# A nanobody against deoxyribose-phosphate aldolase

The surface this nanobody covers on 2-deoxyribose-5-phosphate aldolase from Weissella hellenica is largely loops, bordered by helices. It offers exposed leucines, a proline, backbone polar groups and several acidic side chains.

Target sequence: MDLNHFLEHTTLNRAASKQEVDQVVKEARDNHFYSVVVNSKWVSYVSKQLLLSPVKTICMITTDATNDKIIEVNEAIENGAEELSVLLNIDELKAGHYEIVYAEINALVATAHQAGTLLTVMIATDCLTDKEIVTASQIIADTNADCKKIKIIGNIQNTIEAETMIAIGAERVGANDSMAIIGKA

Starting nanobody: QVQLVESGGGPVEAGGSLRLSCAASGRTFSDYAMAWFRQAPGKEREFLSVLKGLFQPESIADSVKGRFTMSRDPAKITVYLQMNGLKPEDTAVYYCAAMDRRSRAPPDDPSGYDDWGQGTQVTVSS

Here is the predicted structure of the unmutated complex.
Amino acid sequence: MDLNHFLEHTTLNRAASKQEVDQVVKEARDNHFYSVVVNSKWVSYVSKQLLLSPVKTICMITTDATNDKIIEVNEAIENGAEELSVLLNIDELKAGHYEIVYAEINALVATAHQAGTLLTVMIATDCLTDKEIVTASQIIADTNADCKKIKIIGNIQNTIEAETMIAIGAERVGANDSMAIIGKA
Amino acid sequence: QVQLVESGGGPVEAGGSLRLSCAASGRTFSDYAMAWFRQAPGKEREFLSVLKGLFQPESIADSVKGRFTMSRDPAKITVYLQMNGLKPEDTAVYYCAAMDRRSRAPPDDPSGYDDWGQGTQVTVSS
Repeated sequence: MDLNHFLEHTTLNRAASKQEVDQVVKEARDNHFYSVVVNSKWVSYVSKQLLLSPVKTICMITTDATNDKIIEVNEAIENGAEELSVLLNIDELKAGHYEIVYAEINALVATAHQAGTLLTVMIATDCLTDKEIVTASQIIADTNADCKKIKIIGNIQNTIEAETMIAIGAERVGANDSMAIIGKA
Repeated sequence: QVQLVESGGGPVEAGGSLRLSCAASGRTFSDYAMAWFRQAPGKEREFLSVLKGLFQPESIADSVKGRFTMSRDPAKITVYLQMNGLKPEDTAVYYCAAMDRRSRAPPDDPSGYDDWGQGTQVTVSS
């Protein structure tokens, strides 16, 4: 299995220096990770660094209200994001408000698709029971989101853990220590 | 898939300028990275420039930087290559090509491009 192609190399530290971001970009290029995932502050910079690379620039959408997320999506696209990533709304899922979860995902997807950009949903599995993961996966599969298999983030620290997630169906794995996962930390 | 037709080639004197056009038709044009390549007789295809999408800046090969500029019209259906300060070594067939935005190929690798135009000849006399 080519584990490196499943990894979304993530740095969301708002206080990150340019040197820290440069290191994350270098690691993703050198190791052929799927992407670099950053907050909106770094999208324009990272996109320029990856122009001739197959590594994707992904913006993690971090605002809370649906309307604010739509604004952030449009700004990230204008700054050169190739994909957008949004965390599943765990609070609404646990409250059983499945229509709200579904409607939010499809509104964000519609915004991204209008600009020719992909949007995927990430499941933070550390906070969910197995039943809730199944429910979340079913909701995402019924949306227009661009990743129909699960895309996860969690406490993943090594090769065995990452391979386990892929074996159970994860299409991609988000991690801030992808170098440790591939045994190069 | 997208259908691509290049135009604007022809003979030109050294120091002159040409503007190549690539008209695209077919499915959604915004789903593709668009690139210019060229191929001189007996040589491999050479990457010149790419626009990865509507909002990404042009990336251009060092060999032509400062002389060539790639652009896309506001309607997003035509891409251009403005070529200034032309030299005899720029003599080649010029191709536009399209690569799906979901591709994992490097944007400067011709093997990642599934859709190609027929090419337009540029001949630069001394």

Numbering is sequential along each chain, not an antibody scheme. All structures and binding changes here are computed, not measured. Each step makes substitutions in the template, the best design so far, and is compared with it.

## CDR2 and CDR3

Q: Binder Pro57 rests on target Leu51, and binder Arg101 hydrogen-bonds to the target's Gly116 backbone. Is P57R+R101K predicted to favour or disfavour binding?

A: It is predicted to disfavour binding, and the template stays. The model finds no reliable placement for the variant, so neither substitution can be singled out.

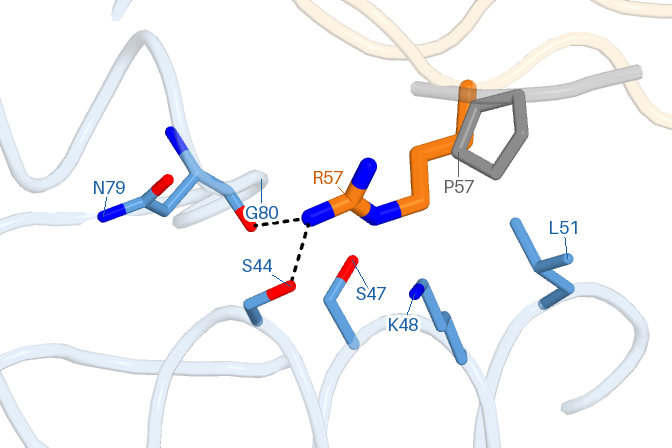
P57R near target Ser47, Leu51 and Gly80, with the old side chain gray, the new one orange and target residues blue. Here and below, any dashes link polar atoms that lie close in one sampled model; the text follows the consensus of the predictions, so the two can differ.

Q: Binder Leu54 only grazes target Ala115. Tighter or looser binding after L54F?

A: Looser, the model predicts, so Leu54 stays. The binding position becomes uncertain, and so faint a contact does little to explain why.

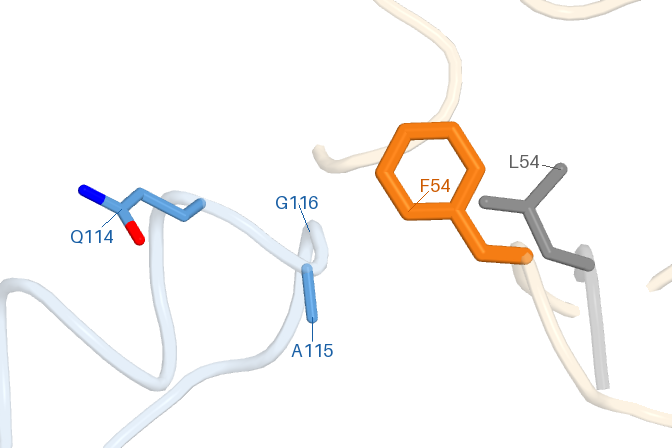
L54F beside target Gln114, Ala115 and Gly116.

Q: Binder Lys52 meets three target residues, salt-bridging to Glu82, hydrogen-bonding to the Leu50 backbone and lying against Leu51. Binder Glu58 just brushes that Leu51. Is binding lost with K52W+E58Y?

A: Yes, predicted binding declines, and the pair is dropped. No dependable complex emerges. Tryptophan cannot supply lysine's charge, which may matter, though Tyr58 could also contribute.

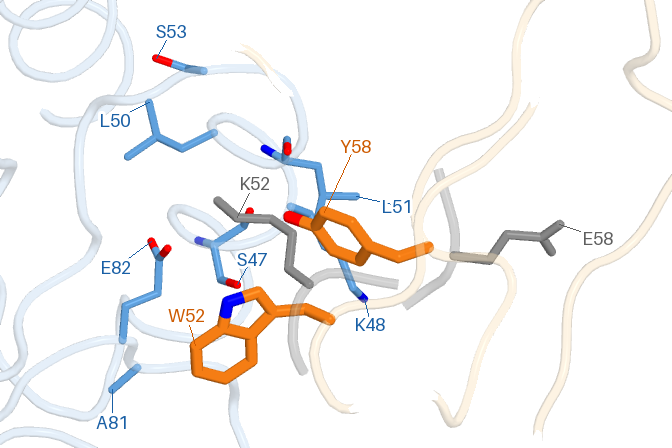
K52W+E58Y laid onto the earlier design's pose, near target Leu50, Leu51 and Glu82.

Q: Binder Lys52 has those same partners, while binder Arg104 hydrogen-bonds to target His5 and leans on it and Tyr34. Might K52H+R104M be expected to bind more poorly?

A: Yes, poorer binding is expected, and the template stands. Again the placement is unclear. Shorter, mostly neutral histidine would probably forfeit the salt bridge, but its effect cannot be separated from methionine's.

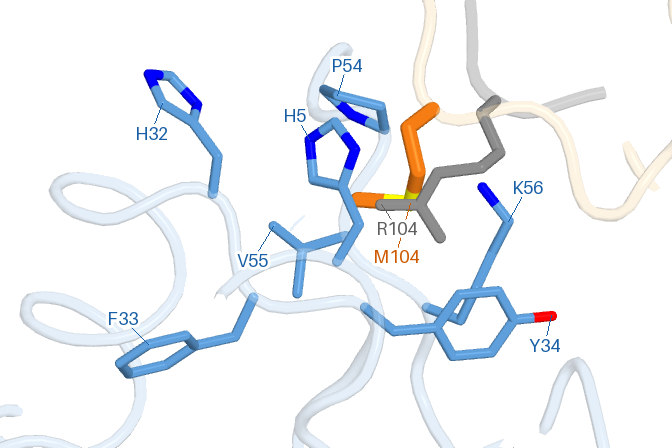
R104M near target His5, Tyr34 and Pro54.

## Around the target's Leu51–Pro54 loop

Q: Binder Ser59 lies against target Leu51 and Leu52, and binder Pro106 against target Pro54. Suppose S59V+P106W were present. Would this become a poorer binder?

A: No, a better one by prediction, and it becomes the template. Val59 keeps both leucines, Trp106 covers target Ser53 as well as Pro54, and binder Gln56 now reaches target Leu51. Both new side chains plausibly bury more of this nonpolar loop, though this step cannot divide the credit.

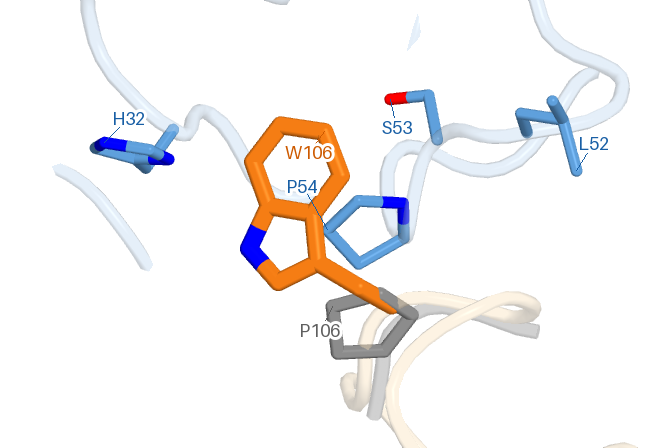
P106W beside target Leu52, Ser53 and Pro54.

Q: Binder Pro57 still sits on target Leu51. Does P57A favour or disfavour binding?

A: The model says it disfavours binding, so proline stays. The variant has no trustworthy pose. Proline both packs and restricts the backbone, and CDR2 may depend on that combination.

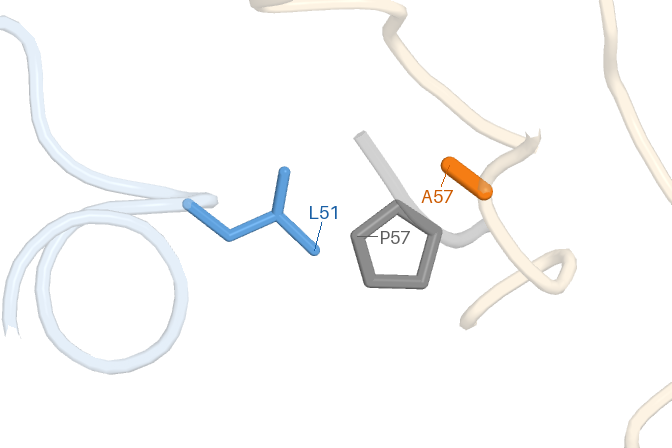
P57A beside target Leu51.

Q: In this template, binder Arg104 touches and hydrogen-bonds to target His5. Tighter or looser binding after R104W?

A: Much tighter, by prediction, giving a new template. Trp104 contacts target His5, His32, Tyr34, Pro54, Val55 and Lys56, and hydrogen-bonds to the backbone at Tyr34 and Pro54. Its broad ring system seems to fill a site that arginine only partly uses. The gain comes even though binder Arg102 loses its salt bridge to target Asp146.

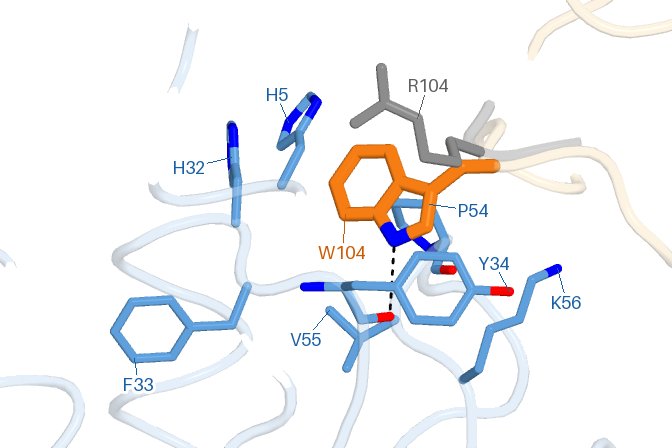
R104W among target His5, His32, Tyr34, Pro54 and Val55.

Q: Binder Pro107 nestles against target Leu52 and Ser53. Is binding lost with P107N?

A: Yes, predicted binding falls sharply, and Pro107 is kept. Asn107 hydrogen-bonds to the target backbone at Leu51 and Leu52, and binder Trp106 and Asp108 also reach Leu52. However, Asn107 misses target Ser53, and binder Trp104 loses both backbone hydrogen bonds. Proline may hold CDR3 in a shape worth more than the added contacts.

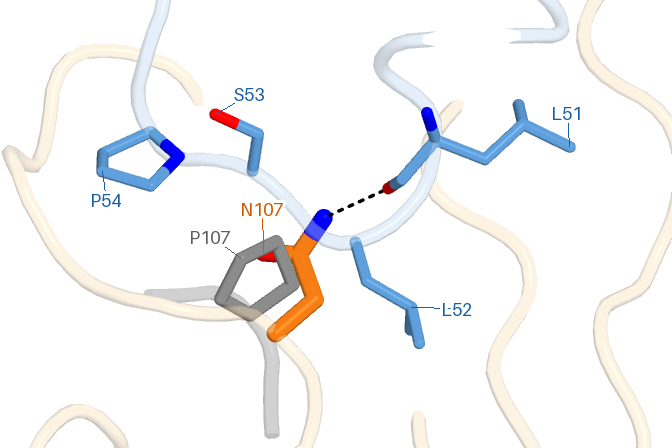
P107N beside target Leu51, Leu52 and Ser53.

## CDR1 and CDR2

Q: Binder Ser30 skims target Ala115 and Gly116. Binder Gln56 touches target Leu51 and hydrogen-bonds to the Gly80 backbone. Might S30I+Q56L be expected to bind more poorly?

A: No, it is expected to bind better, and both substitutions join the template. Ile30 settles against target His113 and Gly116, and Leu56 against target Leu51 and Gly80. Binder Arg27 gains a salt bridge to target Asp146, although binder Asp31 also approaches that like charge. Trp104's hydrogen bonding shifts from the target's Tyr34 and Pro54 backbone to that of Phe33. The extra packing and new bridge may together explain the gain.

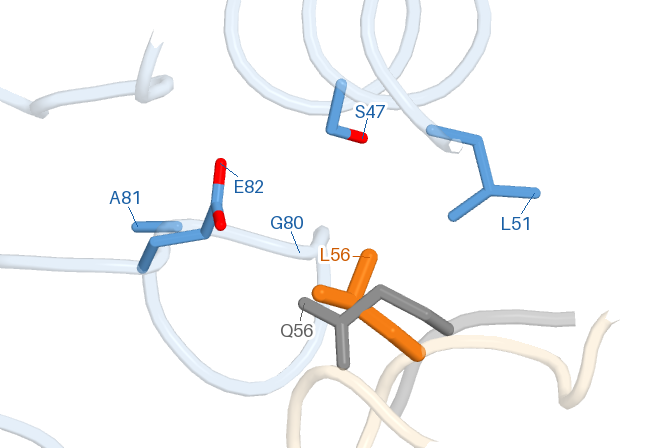
Q56L near target Leu51, Gly80 and Glu82.

Q: Binder Phe29 has only a glancing contact with target Gly116, and binder Pro57 rests on target Leu51. Suppose F29K+P57I were present. Would this become a poorer binder?

A: Yes, a far poorer one in the model, so both are discarded. Lys29 finds no lasting partner, and Ile57 touches target Gly80 instead of Leu51. Binder Phe47 gains target Leu52, but the Arg27 salt bridge and Ile30's contact with target His113 vanish. Phe29 may support CDR1 from within, though losing proline could also be responsible.

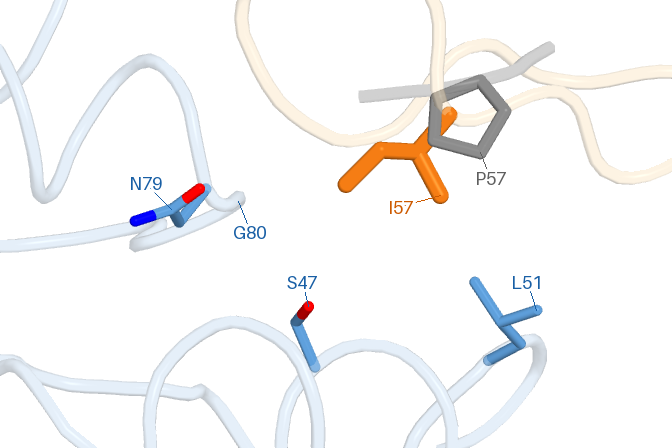
P57I near target Ser47, Leu51 and Gly80.

Q: Binder Arg27 pairs with target Asp146. Does R27L favour or disfavour binding?

A: It is predicted to disfavour binding strongly, and Arg27 stays. Leu27 makes no persistent target contact, and binder Lys52 loses its hydrogen bond to the target's Leu50 backbone. Removing the charge probably releases an anchor.

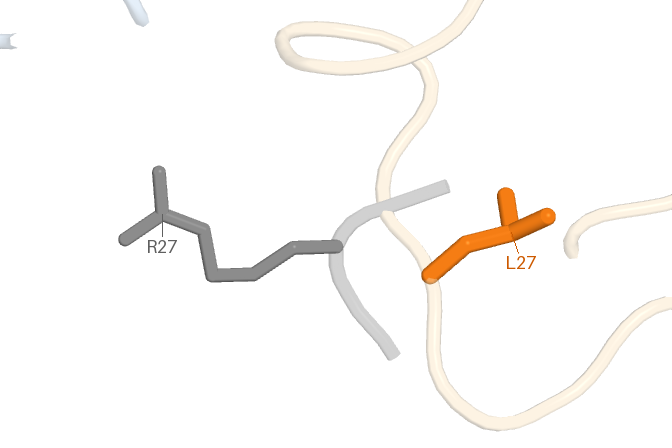
R27L, with the old binder laid onto the new pose and no target residue close enough to be drawn.

Q: With binder Arg27 still bridging to target Asp146, is binding tighter or looser after R27F?

A: Far looser, the model predicts, leaving the template unchanged. Phe27 also fails to engage the target. Binder Arg102 takes over the Asp146 bridge and Trp104 packs against target Phe33, yet these do not compensate. Together, the two replacements suggest that this position needs charge rather than nonpolar bulk.

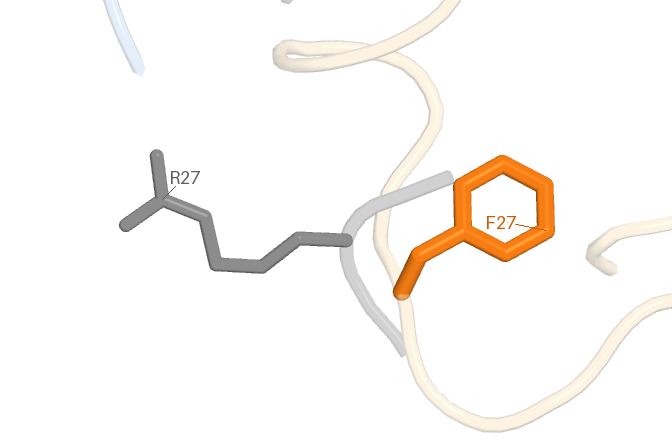
R27F, with the old binder laid onto the new pose and no target residue near enough to show.

## The target's Pro54 and Gly80 patches

Q: Binder Trp106 spans target Ser53 and Pro54. Is binding lost with W106L?

A: Yes, computed binding declines, so tryptophan remains. Leu106 reaches only Pro54, as the original proline did. The larger, flat ring appears to earn its place by covering both residues.

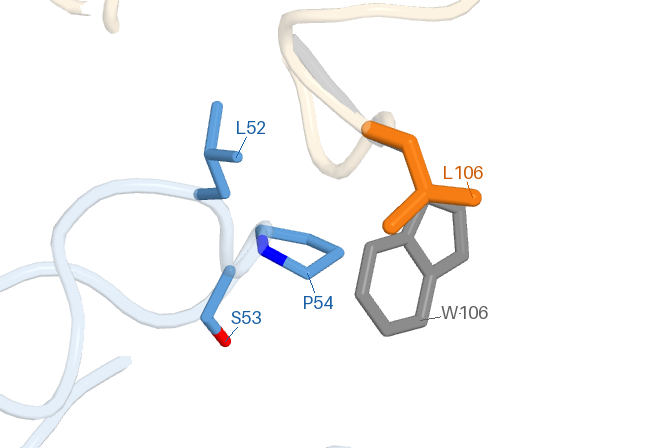
W106L beside target Leu52, Ser53 and Pro54.

Q: Binder Leu56 lies on target Leu51 and Gly80. Binder Trp104 contacts target His5, His32, Tyr34, Pro54 and Val55 and bonds to the Phe33 backbone. Might L56Q+W104R be expected to bind more poorly?

A: Yes, much poorer binding is expected, and the reversions are rejected. Gln56 recovers its hydrogen bond to target Gly80 but leaves Leu51, while Arg104 reaches only target His5. Binder Trp106 adds target Leu52. Given the large gain from R104W alone, losing that tryptophan is probably the main cost.

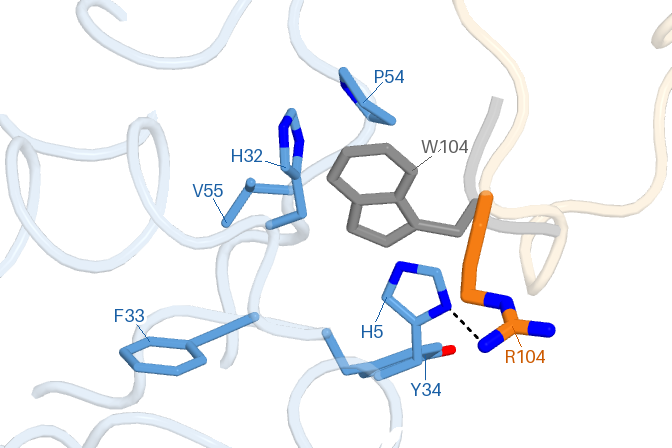
W104R among target His5, His32, Phe33, Tyr34 and Pro54.

Q: Binder Leu56 and Pro57 both touch target Leu51, and Leu56 also meets target Gly80. Suppose L56F+P57T were present. Would this become a poorer binder?

A: Yes, predictions make it far poorer, and the template holds. No convincing pose appears. Phenylalanine may crowd the site, but every variant lacking Pro57 fares worse, so threonine is also suspect.

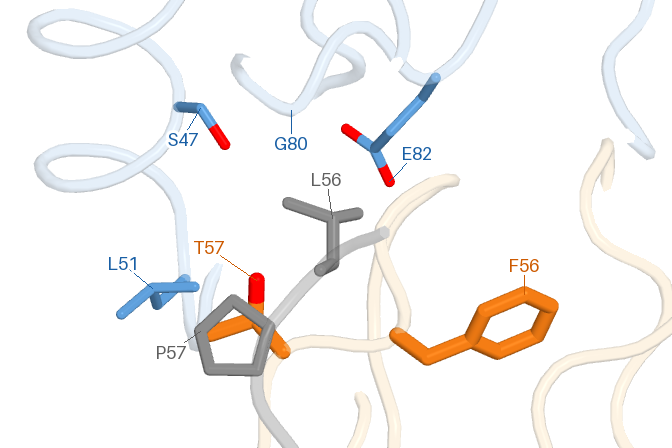
L56F+P57T near target Ser47, Leu51, Gly80 and Glu82.

## The interface as a whole

The best design is S30I+Q56L+S59V+R104W+P106W. It has a confidently modelled interface and is predicted to bind far better than the starting nanobody.

Final nanobody: QVQLVESGGGPVEAGGSLRLSCAASGRTFIDYAMAWFRQAPGKEREFLSVLKGLFLPEVIADSVKGRFTMSRDPAKITVYLQMNGLKPEDTAVYYCAAMDRRSWAWPDDPSGYDDWGQGTQVTVSS

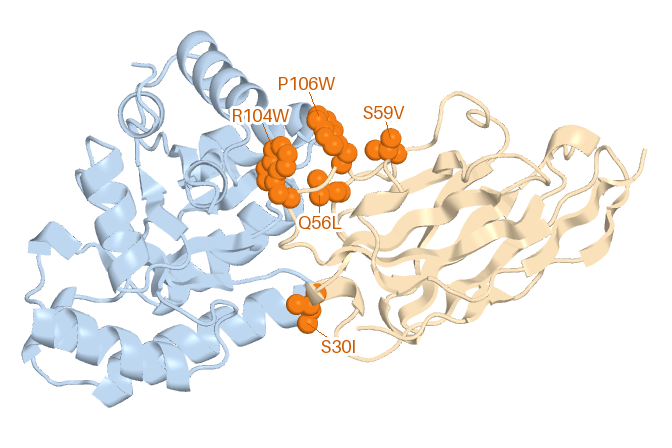
The final complex, with the target pale blue, the binder pale orange and side chains that differ from the start as orange spheres.

The predictions favour tryptophan at binder position 104, between target His5, Tyr34 and Pro54, and again at 106, over target Ser53 and Pro54. They also favour aliphatic side chains at binder 56 and 59, around target Leu51, and at 30, against target His113, although these gains come from paired substitutions. Positive charge suits binder 27, facing target Asp146, and probably 52, facing target Glu82.

By the same predictions, binder Pro57 and Pro107 are best kept. Avoid shrinking the tryptophans, making position 27 nonpolar, putting phenylalanine at binder 54, or giving up proline at 107 for extra hydrogen bonds.